The target is a bacterial pyridoxamine 5'-phosphate oxidase N-terminal domain-containing protein.

Target sequence: MMDLDKAITWASTTHHGVLITLRKDGRPQSSDIAYTVIGGKFCISATATRAKTINLLRDNRAVLHITSSETWSYISFDGIAEITQTAQQPEDSVCKELAKVFTAIQKKQHPNWDEFNQAMINDKRLVIRFVPDRAVGQIN

Starting minibinder sequence: GDSDELTEEEKEEILSKLAGELASRVRVKFLEDSVYVALLDKNGKPIGEYYIPFAFSKNADDIYQKIKKLVEEN

Structure prediction before any mutation:
């Protein structure tokens, strides 16, 4: 078992992983996702109707697996998800969190924040916060 | 809308366009809500990572043009 803080620090150097959630019948479902780490949580922008969102609302247990072929490194995190409400109004707390996630991944500002806020509301977009409690893997 | 997911036909369109001129400069992976782009230098060495969200792209050609712009800027 790996030191969790060390694993999160390593994972913060990239933004791409595989989120594994549970279907209603218990079968694992994998999704290639983009994330950013905020306050030790892996934050993922998603719509309310995506399979990963629906699965996590039913059963909030998840695995996040991150691989670096360049360095021969990987970490698998066990954890649970917190799920926000959907974006409701421009610059509400969810829109602000979505903007922070977007900016961290894009490494630049959105060119039109009014357009951004409206798109988040129209998409019924929310933040999934994956909260890791265990890590296994290899950092080279 | 449907801007947060690509069809298989749209993925094929993007891959086909990239194969024409940019295949040696990028590696792409379609994530659920975005395209991950690893930018390569002339020797095939990774020099950057970028994420193009589907939510702000109009169609497959728009995504291709954004990838092309990344190559042109680096």
């Amino acid at each position: 078992m790996m030191d969790l803080d060390k694993a999160i620090t390593w994972a913060s150097t990239t933004h791409h992983g595989v989120l594994i959630t549970l279907r209603k019948d218990g079968r694992p479902q994998s999704s290639d996702i983009a994330y950013t780490v905020i306050g030790g949580k892996f934050c993922i922008s998603a719509t309310a109707t995506r399979a990963k969102t629906i699965n996590l609302l039913r059963d909030n247990r998840a695995v996040l697996h991150i691989t670096s072929s360049e360095t021969w490194s990987y970490i698998s995190f066990d954890g649970i998800a917190e799920i926000t409400q959907t974006a409701q109004q421009p610059e509400d707390s969810v829109c602000k969190e979505l903007a922070k996630v977007f900016t961290a991944i894009q490494k630049k500002q959105h060119p039109n924040w009014d357009e951004f806020n409206q798109a988040m509301i129209n998409d019924k977009r929310l933040v999934i916060r994956f909260v890791p409690d265990r890590a296994v893997g290899q950092i080279n | 809308g449907d801007s947060d997911e690509l069809t298989e036909e749209e993925k094929e369109e993007i891959l086909s366009k990239l194969a024409g001129e940019l295949a040696s400069r990028v590696r792409v992976k379609f994530l659920e809500d975005s395209v991950y782009v690893a930018l390569l230098d002339k020797n095939g060495k990774p020099i950057g990572e970028y994420y193009i969200p589907f939510a702000f792209s109009k169609n497959a050609d728009d995504i291709y043009q954004k990838i092309k712009k990344l190559v042109e800027e680096n």

All structures and binding effects described here are computational predictions, not measurements.

If the starting binder is edited by D33N, it is predicted to bind the target far less strongly. Binder D33 sits in a loop and forms salt bridges with target R50 and R125, whereas the variant cannot be placed on the target with confidence. Asparagine keeps the size of aspartate but drops its charge, which suggests that these arginines need an acidic partner. The starting design remains the running best.

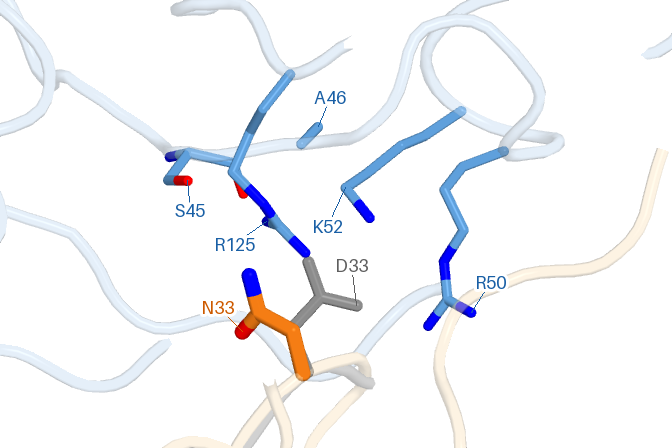
D33N laid onto the earlier pose near target R50, K52 and R125, with the old side chain gray, the new one orange and target residues blue. Each close-up shows one of several predicted models, with close polar atoms joined by dashes; the text counts only contacts that most of the models share.

From what the model says, K29Y likely diminishes binding greatly. K29, on the binder's first strand, rests against target H16 and pairs with target D32. No reliable arrangement emerges with tyrosine, probably because a rigid, neutral ring cannot replace lysine's flexible reach toward a carboxylate. K29 stays.

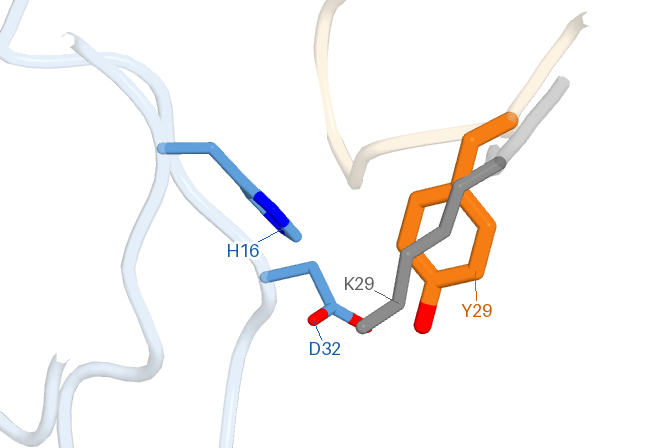
K29Y beside target H16 and D32.

For the Y51D+A55Y variant, the predicted strength of binding shrinks sharply. Y51, on the binder's third strand, lies against target H15, H16, A34 and I105, and hydrogen bonds to the H16 backbone and, through its own backbone, to target Q106. Binder loop residue A55 only grazes target D123. The variant's position is uncertain. Losing the broad aromatic surface is a plausible cause, but the added bulk at 55 may share the blame. Neither substitution is kept.

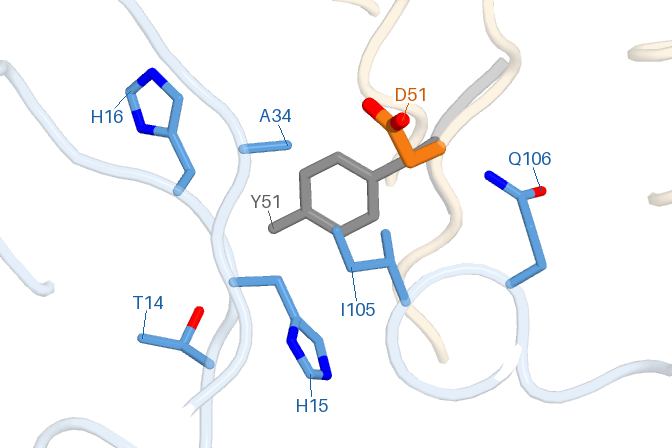
Y51D among target H15, H16, A34, I105 and Q106.

With F56M, the binder is expected to hold the target much less strongly. Binder F56 projects from a loop into a largely hydrophobic patch formed by target F102, H110, F116, A119 and M120. The methionine variant finds no convincing fit, so hydrophobicity alone seems insufficient, and the flat shape of the ring may matter. F56 is retained.

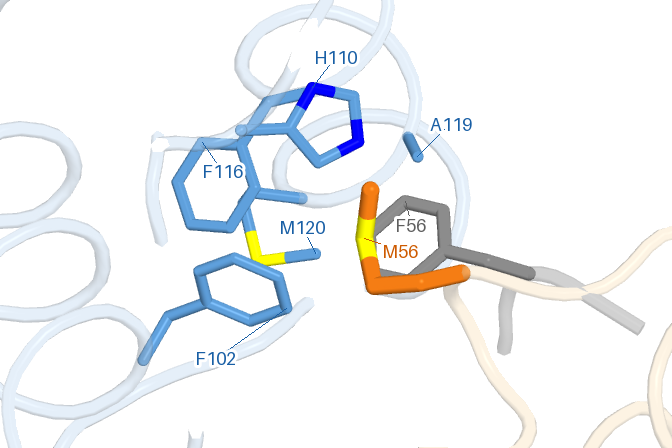
F56M with target F102, H110, F116, A119 and M120.

The model indicates that F30W+Y51Q likely weakens binding by a wide margin. F30, on the binder's first strand, makes only glancing contact with target D32, while binder Y51 covers the surface around target H15, H16 and I105. The new complex is too uncertain to read. Glutamine can hydrogen bond but has no ring, which again hints at a need for aromatic packing, although the larger tryptophan could also disturb the binder's strand. The pair is dropped.

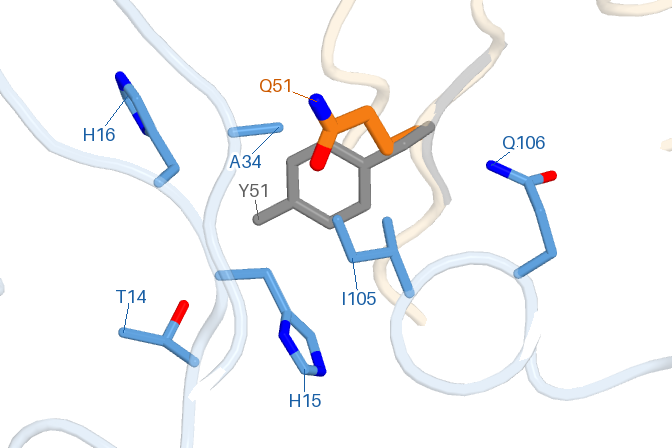
Y51Q laid onto the earlier pose, near target H15, H16, I105 and Q106.

For the L31S variant, computed binding strength falls steeply. Binder loop residue L31 nestles against target H16, D32 and A34, and with serine there the binder has no well-defined placement. A small polar side chain presumably leaves bare the surface that leucine covers. The running best is unchanged.

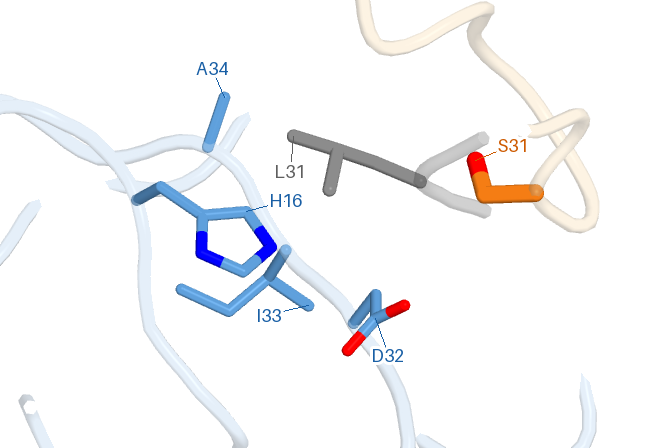
L31S against target H16, D32, I33 and A34.

If the binder takes E32Y, it is predicted to bind less strongly. Binder E32, in the same loop, touches target S31 and forms a salt bridge with target K52, while its backbone hydrogen bonds to target R50 and to the backbone of target D32. Tyrosine removes the charge and adds bulk, either of which could hurt. The loss is milder than in the earlier steps, but without a trustworthy pose the contacts cannot say why. E32 stays.

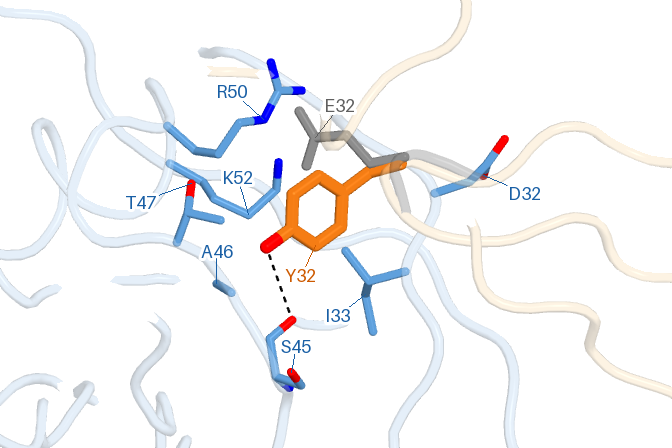
E32Y near target D32, T47, R50 and K52.

According to the model, D33W+F56L likely reduces binding severely. The substitutions remove both the binder's acid facing target R50 and R125 and its ring in the patch around target F102 and F116, and no dependable binding mode remains. Each position has already proved sensitive on its own, so either could account for the result. Both are set aside.

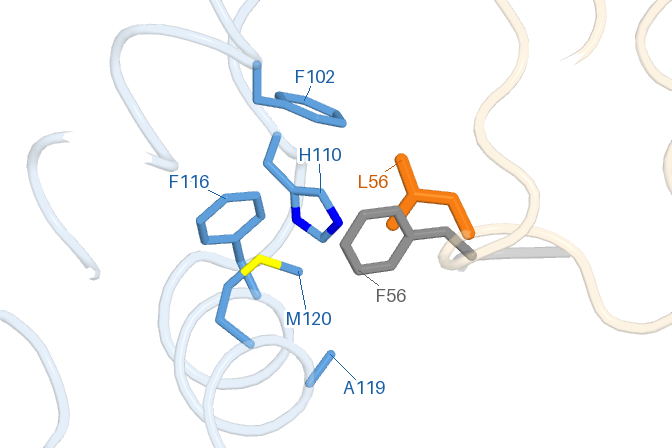
F56L laid onto the earlier pose, among target F102, H110, F116, A119 and M120.

For the F56Y variant, modelled binding strength drops heavily. The ring that meets target F102, F116 and M120 is preserved, yet the binder no longer settles clearly on the target. The added hydroxyl may crowd the patch or be costly to bury. Together with F56M, this points to a site that selects for both shape and nonpolar character. The starting design is still the running best.

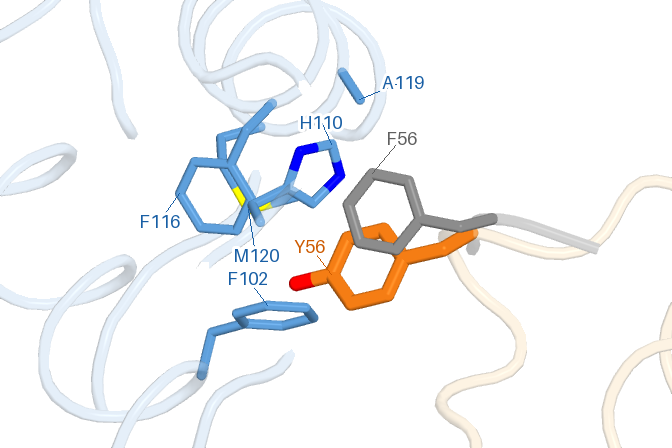
F56Y with target F102, H110, F116, A119 and M120.

Edited by D4S, the binder is predicted to bind more strongly. D4, in the binder's N-terminal loop, forms a salt bridge with target R125, whereas S4 makes a backbone hydrogen bond to target R50. Binder D33 already engages R125, so the acid at 4 may be dispensable, and serine may let the loop sit more comfortably by R50. This variant becomes the running best.

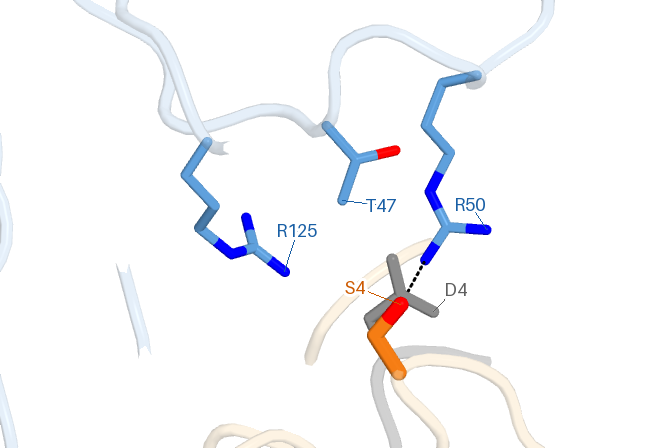
D4S near target T47, R50 and R125.

From what the model says, adding P53L likely diminishes binding a great deal. P53, on the binder's third strand, leans on target Q106, while the leucine variant's contacts cannot be assigned reliably. Proline restricts the backbone between binder Y51 and F56 and may help position both rings, or leucine may simply be too large. P53 is kept.

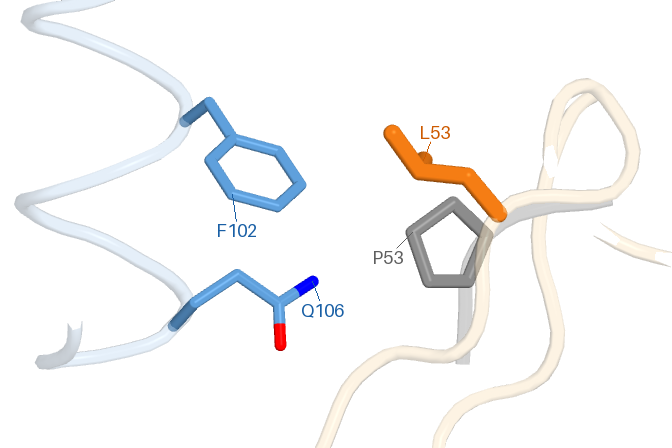
P53L beside target F102 and Q106.

For the P46I variant, the predicted strength of binding grows. Binder loop residue P46 has no consistent contact with the target, and isoleucine just brushes target E70. So light a touch hardly explains the gain, and a change in the loop's backbone freedom may contribute. The running best now carries D4S+P46I.

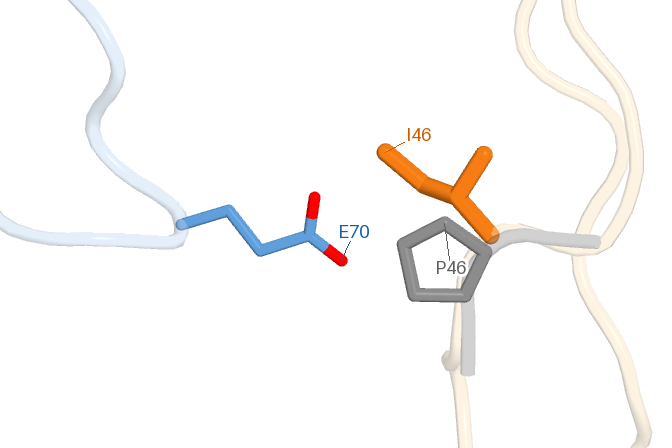
P46I beside target E70.

If this binder is edited by E49D, it is expected to bind about as strongly as before. E49, on the binder's third strand, makes no lasting target contact, and the shorter aspartate only skims target K107. Exchanging one acid for another at the rim appears to matter little. The substitution is not carried forward.

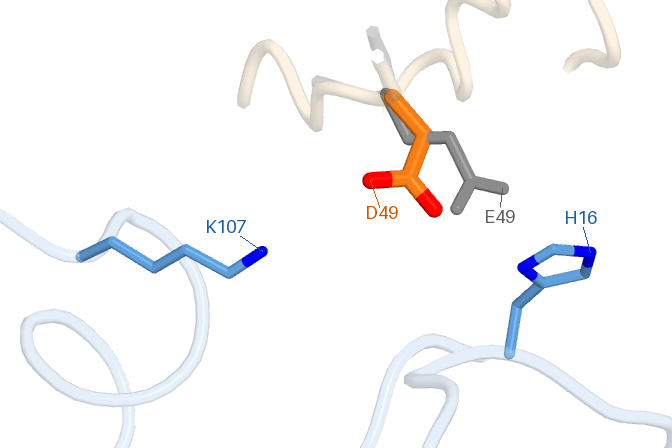
E49D with target H16 and K107.

The model suggests that D2N likely has no real effect on binding. Neither residue engages the target consistently from this position in the binder's N-terminal loop, so the charge seems unimportant here, in contrast to the same exchange at binder position 33. The running best keeps D2.

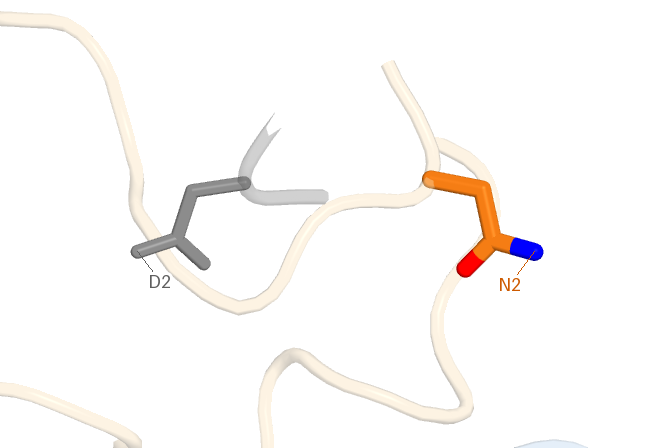
D2N, with the old binder laid onto the new pose and no target residue close enough to draw.

For the L31Y+Y36F variant, computed binding strength shrinks markedly. In the running best, L31 contacts target D32 and A34, and Y36, on the second strand, lies against target H16. The variant yields no credible complex. Tyrosine may be too bulky at 31, just as serine may be too small, but the hydroxyl lost at 36 cannot be ruled out as a cause. Neither substitution is adopted.

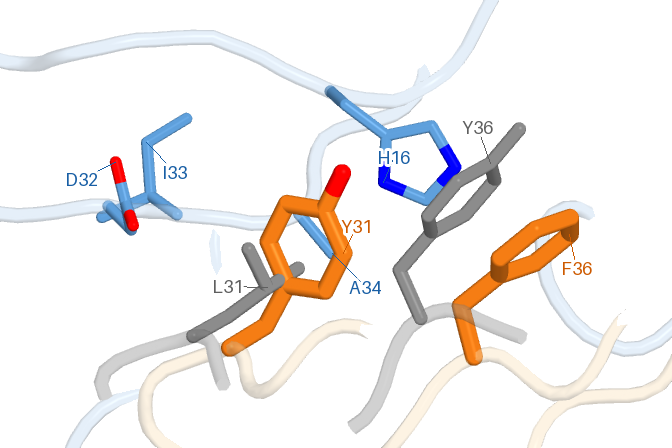
L31Y+Y36F near target H16, D32, I33 and A34.

With D2L+A55R, the binder is predicted to bind more strongly. Binder position 2 still has no regular partner on the target. At binder position 55, where alanine scarcely reaches target D123, arginine forms a salt bridge with it and lies along target A119, extending the interface beside binder F56. These contacts make A55R the more plausible contributor, but no step tests it alone, so the gain belongs to the pair. Both are carried forward.

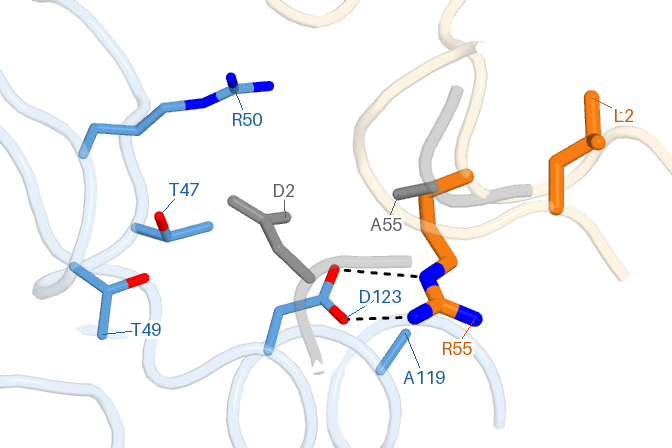
D2L+A55R with target T47, T49, R50, A119 and D123.

The best design overall is D2L+D4S+P46I+A55R, which has a confidently modelled interface and is predicted to bind far more strongly than the start.

Final sequence: GLSSELTEEEKEEILSKLAGELASRVRVKFLEDSVYVALLDKNGKIIGEYYIPFRFSKNADDIYQKIKKLVEEN

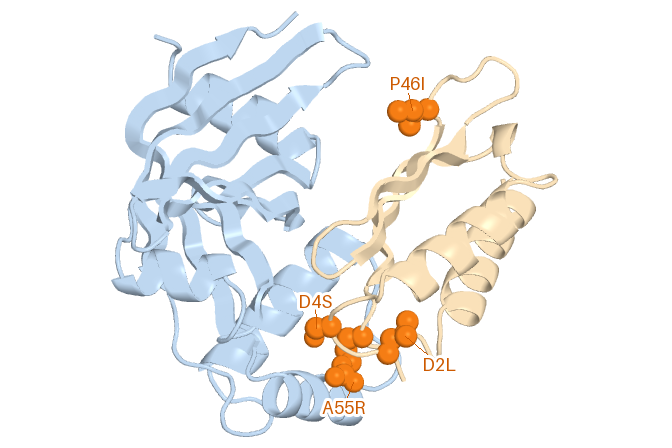
The whole final complex, with the target pale blue, the binder pale orange and the side chains that differ from the start as orange spheres.

The predictions favor a binder that meets target R50, K52 and R125 with the acidic loop residues E32 and D33, supported by binder E5, and that answers target D32 with a lysine at 29. They also favor closely fitted packing: leucine at 31 against target H16 and A34, proline at 53 against target Q106, and phenylalanine at 56 in the patch around target F102, F116 and M120. Tyrosine at 51 appears to belong to this core, though it is only ever replaced alongside another substitution.

The predicted gains lie around that core, with serine at binder position 4 near target R50, isoleucine at 46 near target E70 and, tested together with leucine at 2, arginine at 55 facing target D123. The changes to avoid are neutral replacements for the binder's charges at 29, 32 and 33, a small polar residue at 31, leucine at 53 and probably loss of the ring at 51. At 56, even substitutes as close as methionine and tyrosine are strongly disfavored.